# Designing a minibinder against a bacterial HTH-type transcriptional regulator

Target sequence: MMNQNEQHEADGVLNESREHFIQGMCTIAQFWGFPKAMGAVYGVVYLSDRPVGLNQLVELSGVTKGAVSTHVRALDRLGLVHKKIVVGDRRDFYTAETDFWKIVRNVLKEREKPEFDQALRTVGESRAMLKDMDGCEGECRERQAFCDERMKNMEEFFKMLDKLVATIVALDDLQQSTVGKVMGLFKGSID

Starting binder sequence: MFKMRATFITAFAIKYSNGNEEIIEKALKFYSLAMNHGFDLDDPEIREEMIRLIQELLDFLRSQ

Here is the predicted structure of the unmutated complex.
Amino acid sequence: MMNQNEQHEADGVLNESREHFIQGMCTIAQFWGFPKAMGAVYGVVYLSDRPVGLNQLVELSGVTKGAVSTHVRALDRLGLVHKKIVVGDRRDFYTAETDFWKIVRNVLKEREKPEFDQALRTVGESRAMLKDMDGCEGECRERQAFCDERMKNMEEFFKMLDKLVATIVALDDLQQSTVGKVMGLFKGSID
Amino acid sequence: MFKMRATFITAFAIKYSNGNEEIIEKALKFYSLAMNHGFDLDDPEIREEMIRLIQELLDFLRSQ
């Protein structure tokens, strides 16, 4: 059993390690286009050994209560945290998702795909407007052709990206199913 | 947004490469181009190379 001075020093190192990890989560969140406070909230939940309530999240993250409530709901929608019901307690509690591949897949499906689909629709609509133009001659036609070529290049590239992402998601869904898990074991057992 | 998408593509292509070094190299090349140049659609050489890499990864994954 450690004496009280050794316990105090150990607690200090643990807290410093926790704060360092949370700073890393903030940096990663910013890199990926999320608010840094959202990264801090996730980091607190991830390092908690039991379900975490909103008041604890505010205290441990240093983020305001309103912001914590907003970020934790976004994290839950994205599948990075999960709401947990504690019998006899009306407060909301949260636990962290720890399956990294599941997190990556959920963020792709819930955030990236809808935003990307909307952007792709916008490009297609813009090209359609150019094709419906009447009375475009001379310099107008030259500008129309330039814009259409730029929009076409963007549309073709993003459609190819979308096909690749859709294929990845479908393959990952298959591998996560019961059939996919069995097939994965079979492939791993044959040399 | 595009950085995250490029990261996801690369991570999953490597995950499902089944140790195919050629596919891993192509996924890493795609990632390098995306991070260094973004999706620079004005440079035809970079655009064409990224499209080629995407098509090759797509073909491999569909053959799985």

The site on the regulator is helical. It includes a hydrophobic stretch from M154 to L171, a patch around W101, V104 and L108, and charged residues such as R150, E112 and D172. The 64-residue binder meets it mainly through helices 1 and 3 and the loop before helix 3.

Each step makes one or more replacements in the running best, initially the starting binder. All structures and changes in binding are computed, and none has been checked by measurement.

## Step 1: L61Q

Binder L61, in helix 3, packs against target I168. What happens with glutamine there?

Prediction: The replacement is predicted to be harmful and is dropped. No reliable pose emerges, so the new contacts are unknown, but a polar amide probably makes a poor partner for isoleucine.

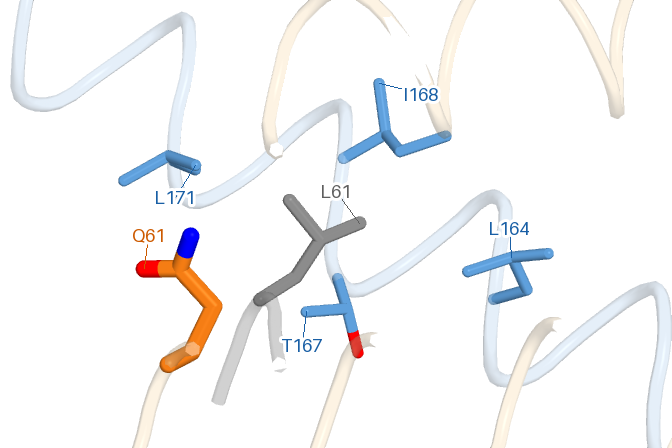
L61Q, overlaid on the earlier design's pose near target I168 and L171, with the old side chain gray, the new one orange and target residues blue. These views use one predicted model apiece and draw its polar contacts as dashes; a bond that most other predictions lack is treated as absent in the text.

## Step 2: I9L

In helix 1, binder I9 rests on target L164 and V165. How does its isomer leucine fare?

Prediction: The variant underperforms in silico and is set aside. Its placement on the target is uncertain. Since both residues are hydrophobic, side-chain shape may be what matters.

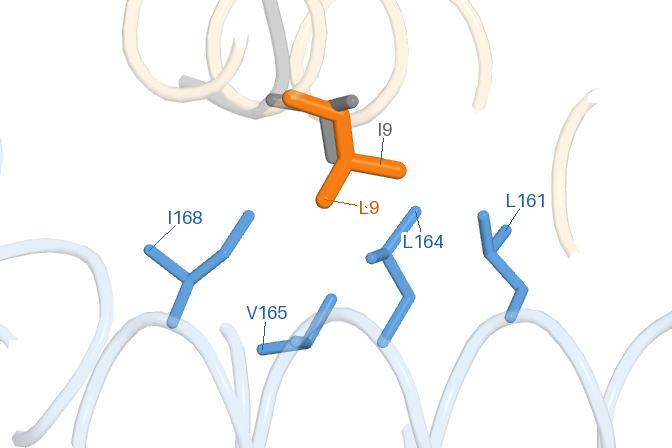
I9L beside target L161, L164, V165 and I168.

## Step 3: F39V

Binder loop residue F39 touches target F157 and L161. What follows from a smaller valine?

Prediction: The replacement is predicted to be tolerated, and the running best stays. V39 keeps target F157 and trades L161 for F158, suggesting that a ring is not essential here.

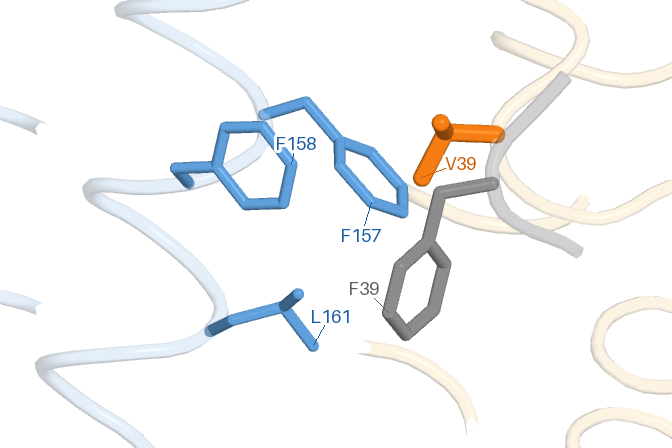
F39V with target F157, F158 and L161.

## Step 4: Q55E/L57K

In helix 3, binder Q55 lies against target M160, and binder L57 against target L164. What do two charged residues do here?

Prediction: The modelled interaction gets weaker, no dependable pose is found, and the pair is discarded. Charges may suit these nonpolar partners poorly, though neither replacement can be blamed individually.

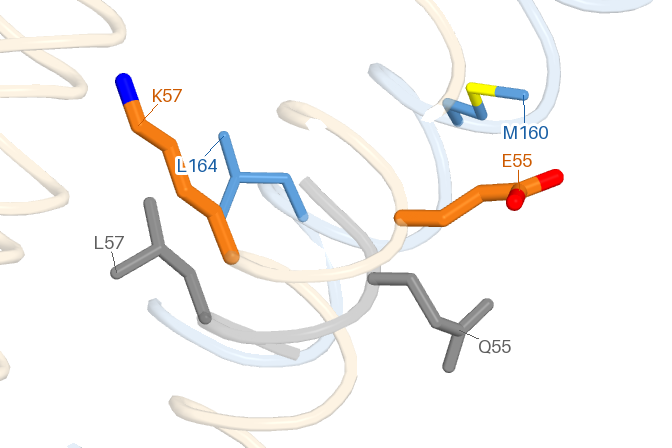
Q55E/L57K near target M160 and L164.

## Step 5: F12Y

Binder F12, in helix 1, contacts target W101, V104, I168 and D172. What does an added hydroxyl change?

Prediction: The effect is predicted to be neutral, so F12 stays. Y12 loses target D172 but keeps the three hydrophobic partners, which either ring seems able to cover.

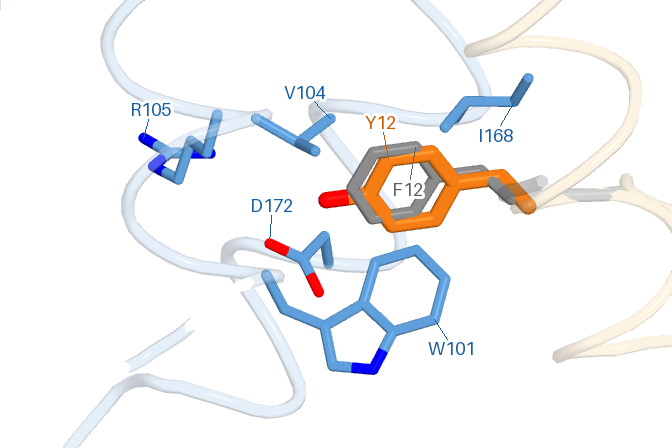
F12Y among target W101, V104, R105, I168 and D172.

## Step 6: I54M/L58I

Binder I54 sits on target F157, M160, L161 and L164, while binder L58, a turn further along helix 3, meets target K163, L164 and T167. How does this pair of hydrophobic replacements perform?

Prediction: It outperforms the starting binder in silico and becomes the running best. M54 keeps the same partners, and I58 gives up target T167. Binder I51 gains target M160, and binder L61 shifts from target I168 to T167 and L171. Helix 3 may settle more snugly, but the credit cannot be divided between the replacements.

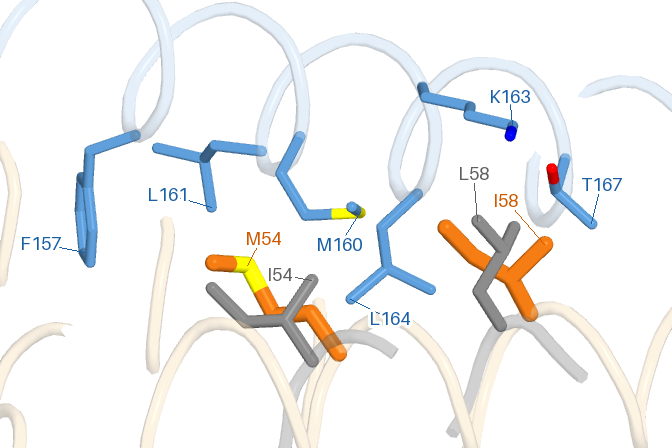
I54M/L58I against target F157, M160, L161, K163, L164 and T167.

## Step 7: K15P

Binder K15, in helix 1, leans on target W101. What is the effect of proline?

Prediction: The predicted effect is negative, and K15 is retained. P15 only grazes target W101, and binder A11 loses that contact too. Proline lacks a backbone NH and probably distorts the helix.

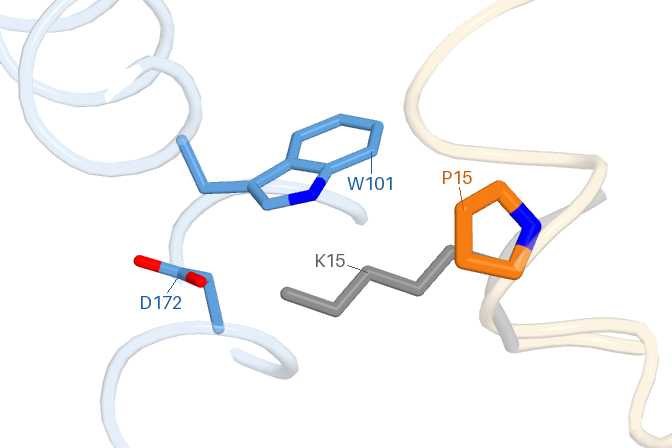
K15P near target W101 and D172.

## Step 8: A11V

Binder A11, a turn earlier, also touches target W101. What does a bulkier valine do?

Prediction: It is predicted to be harmless but brings no gain, and is not adopted. V11 still meets target W101, while binder K15 swaps that contact for a salt bridge with target D172. These and other nearby shifts appear to cancel out.

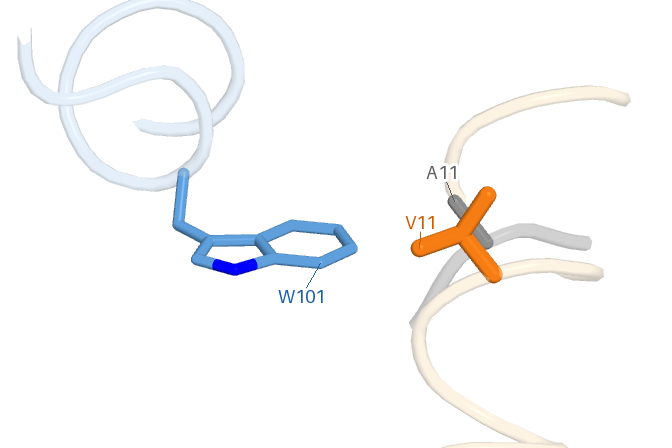
A11V next to target W101.

## Step 9: D42S

Binder D42, in the loop, forms a salt bridge with target R150. What happens when serine removes the charge?

Prediction: Modelled binding is about the same, and the running best stands. S42 has no lasting contact with the target, so the bridge seems to contribute little, as is common for ion pairs exposed to water.

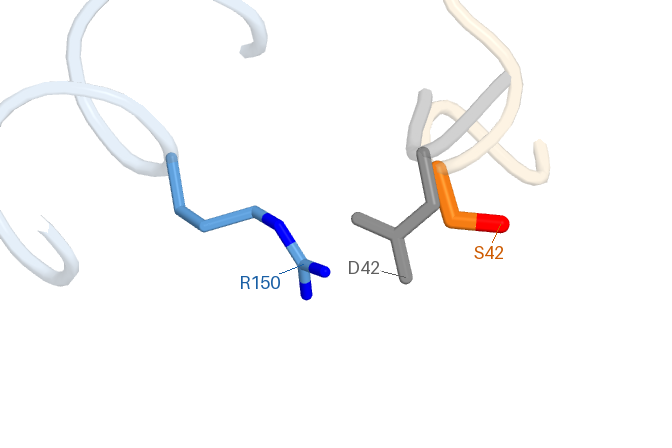
D42S near target R150.

## Step 10: I58F

Binder I58 packs against target K163 and L164. How does an aromatic ring fare in its place?

Prediction: The replacement is predicted to be damaging and is rejected. F58 additionally reaches target M160 and T167, but binder I51 and L61 lose their respective contacts with those residues. The ring may displace its neighbours, so touching more of the target need not help.

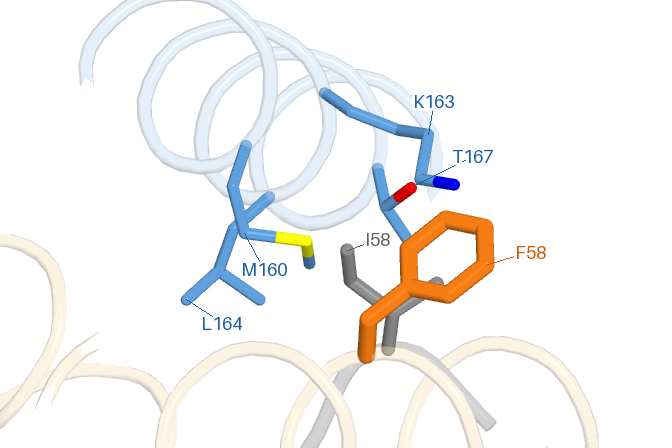
I58F with target M160, K163, L164 and T167.

## Step 11: M4F

Early in helix 1, binder M4 touches target W32, F34 and E112. What does phenylalanine do here?

Prediction: The modelled interaction gets stronger, and this variant is the new running best. F4 keeps target W32 and E112, leaves F34, and gains V104, V107 and L108. Binder F8 moves off target W32 and picks up V165 and I168, while binder K15 pairs with target D172. The rigid ring likely fills this hydrophobic patch more fully than methionine.

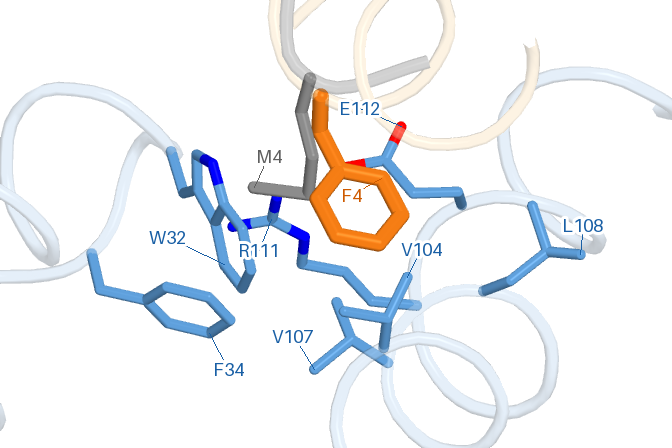
M4F among target W32, F34, V104, V107, L108, R111 and E112.

## Step 12: F8Y

Binder F8, in helix 1, now lies among target V104, L108, V165 and I168. What comes of tyrosine?

Prediction: The replacement is predicted to be advantageous and is carried forward. Y8 has the same partners, with no hydrogen bond evident. Binder M1 gains target E112, while binder K15 loses its salt bridge and sits near the like-charged target R105. These contacts do not readily explain the gain.

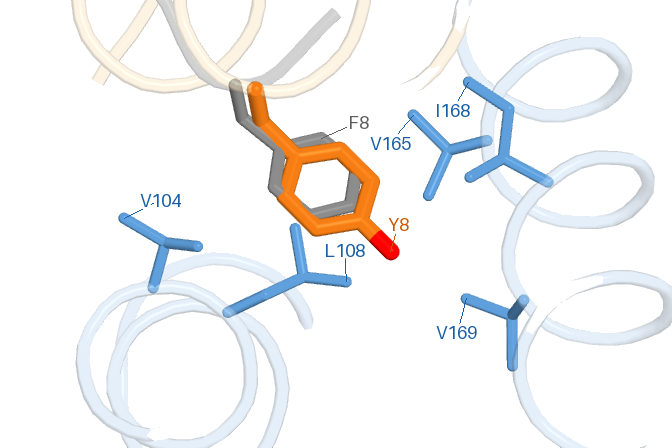
F8Y with target V104, L108, V165, I168 and V169.

## Step 13: F30Y/I58N

Binder F30, in helix 2, only brushes target L161, and binder I58 rests on target K163 and L164. How do two more polar side chains perform?

Prediction: Together they are predicted to be harmful, and neither is kept. Y30 remains marginal. N58 touches target M160 and K163 and hydrogen-bonds to T167, but loses L164. Binder Y8 and F12 also shed some packing. Lost hydrophobic contact plausibly outweighs the new bond, although a role for F30Y cannot be excluded.

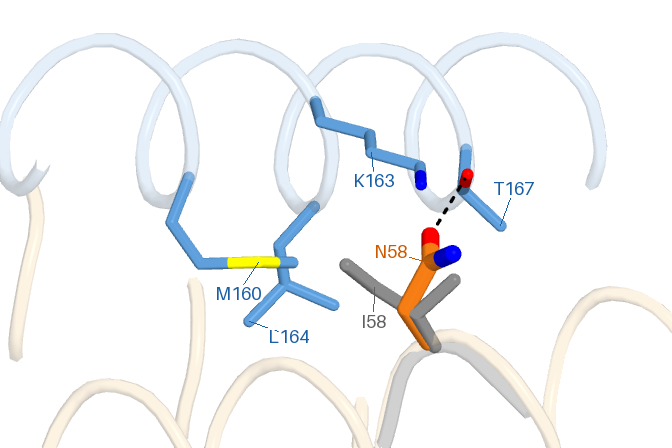
I58N beside target M160, K163, L164 and T167.

## Step 14: F12Q/I58L

Binder F12 spans target W101, V104, R105, I168 and D172, while binder I58 contacts target K163 and L164. What follows from glutamine at the first position and the original leucine at the second?

Prediction: The variant underperforms by a wide margin in silico and is dropped. Q12 hydrogen-bonds to target D172 and touches I168, but leaves W101, V104 and R105. L58 adds target M160 and T167. Losing the ring is the likelier cause, since leucine was compatible with the starting pose, but this step does not isolate it.

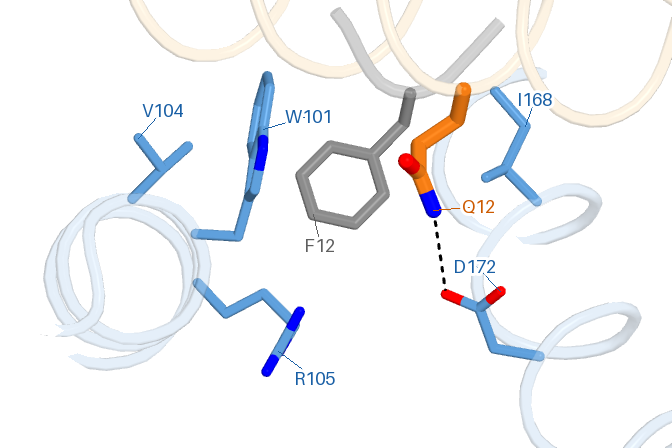
F12Q with target W101, V104, R105, I168 and D172.

## Step 15: R47K

Binder R47, in helix 3, packs against target N153. What changes with lysine?

Prediction: The replacement is predicted to be tolerated, leaving the running best as it is. K47 hydrogen-bonds to target N153 and forms a salt bridge with E156. As in step 9, polar contacts at this end of the site seem to count for little.

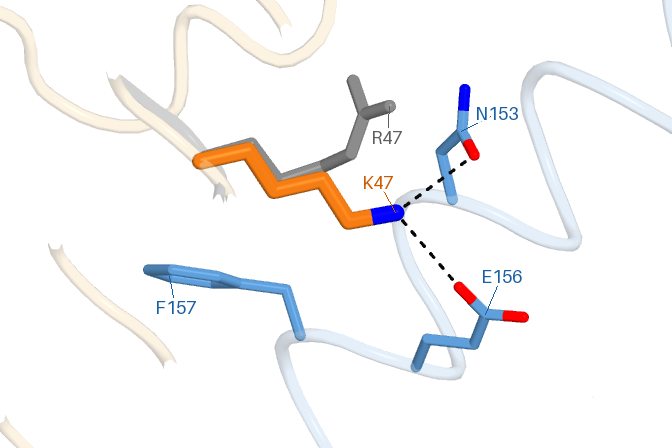
R47K near target N153, E156 and F157.

## Step 16: Y8L

Binder Y8 links target V104 and L108 with V165 and I168. How does leucine compare?

Prediction: The predicted effect is strongly negative, so Y8 stays. L8 keeps only target V104 and L108, and binder F4 loses both of them. Leucine is probably too short to bridge the target's helices as either aromatic residue does.

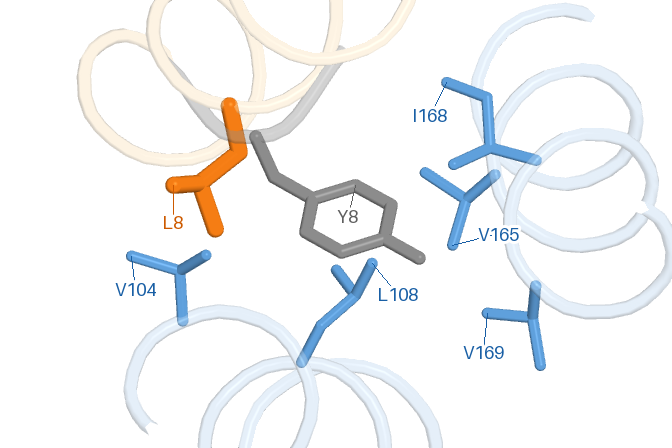
Y8L among target V104, L108, V165, I168 and V169.

## The overall best

The best design comes from step 12 and carries M4F/F8Y/I54M/L58I. It is predicted to bind far better than the starting binder, with a confidently modelled interface.

Final sequence: MFKFRATYITAFAIKYSNGNEEIIEKALKFYSLAMNHGFDLDDPEIREEMIRLMQELIDFLRSQ

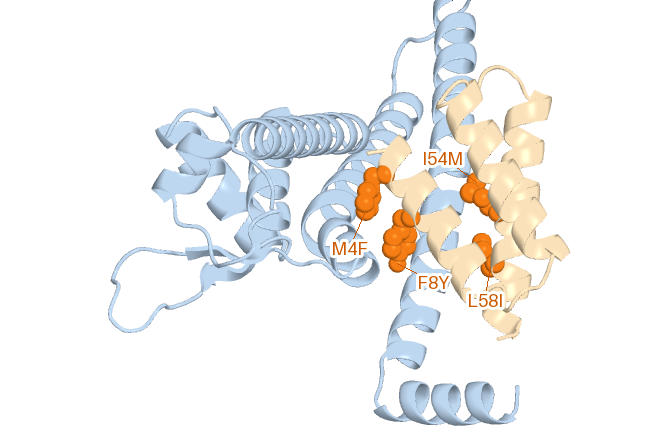
The final complex, with the target pale blue, the binder pale orange and side chains that differ from the start as orange spheres.

## What this target wants

The predictions favor an aromatic stripe at binder positions 4, 8 and 12, covering target W32, W101, V104, L108, V165 and I168. Phenylalanine is preferred to methionine at 4, tyrosine does best at 8, and either phenylalanine or tyrosine serves at 12. Between these rings, binder position 9 favors isoleucine over leucine.

On helix 3, they favor aliphatic side chains along the target stretch from F157 to L171: binder M54 and I58, which were introduced as a pair, with leucines retained at 57 and 61. Binder positions 11, 39, 42 and 47 accept the alternatives tried, and the salt bridges at 42 and 47 make little predicted difference.

The modelled results argue against proline at binder position 15, leucine at 8 and phenylalanine at 58. They also discourage polar or charged residues on the hydrophobic face, even where a hydrogen bond forms, although only L61Q tests this on its own.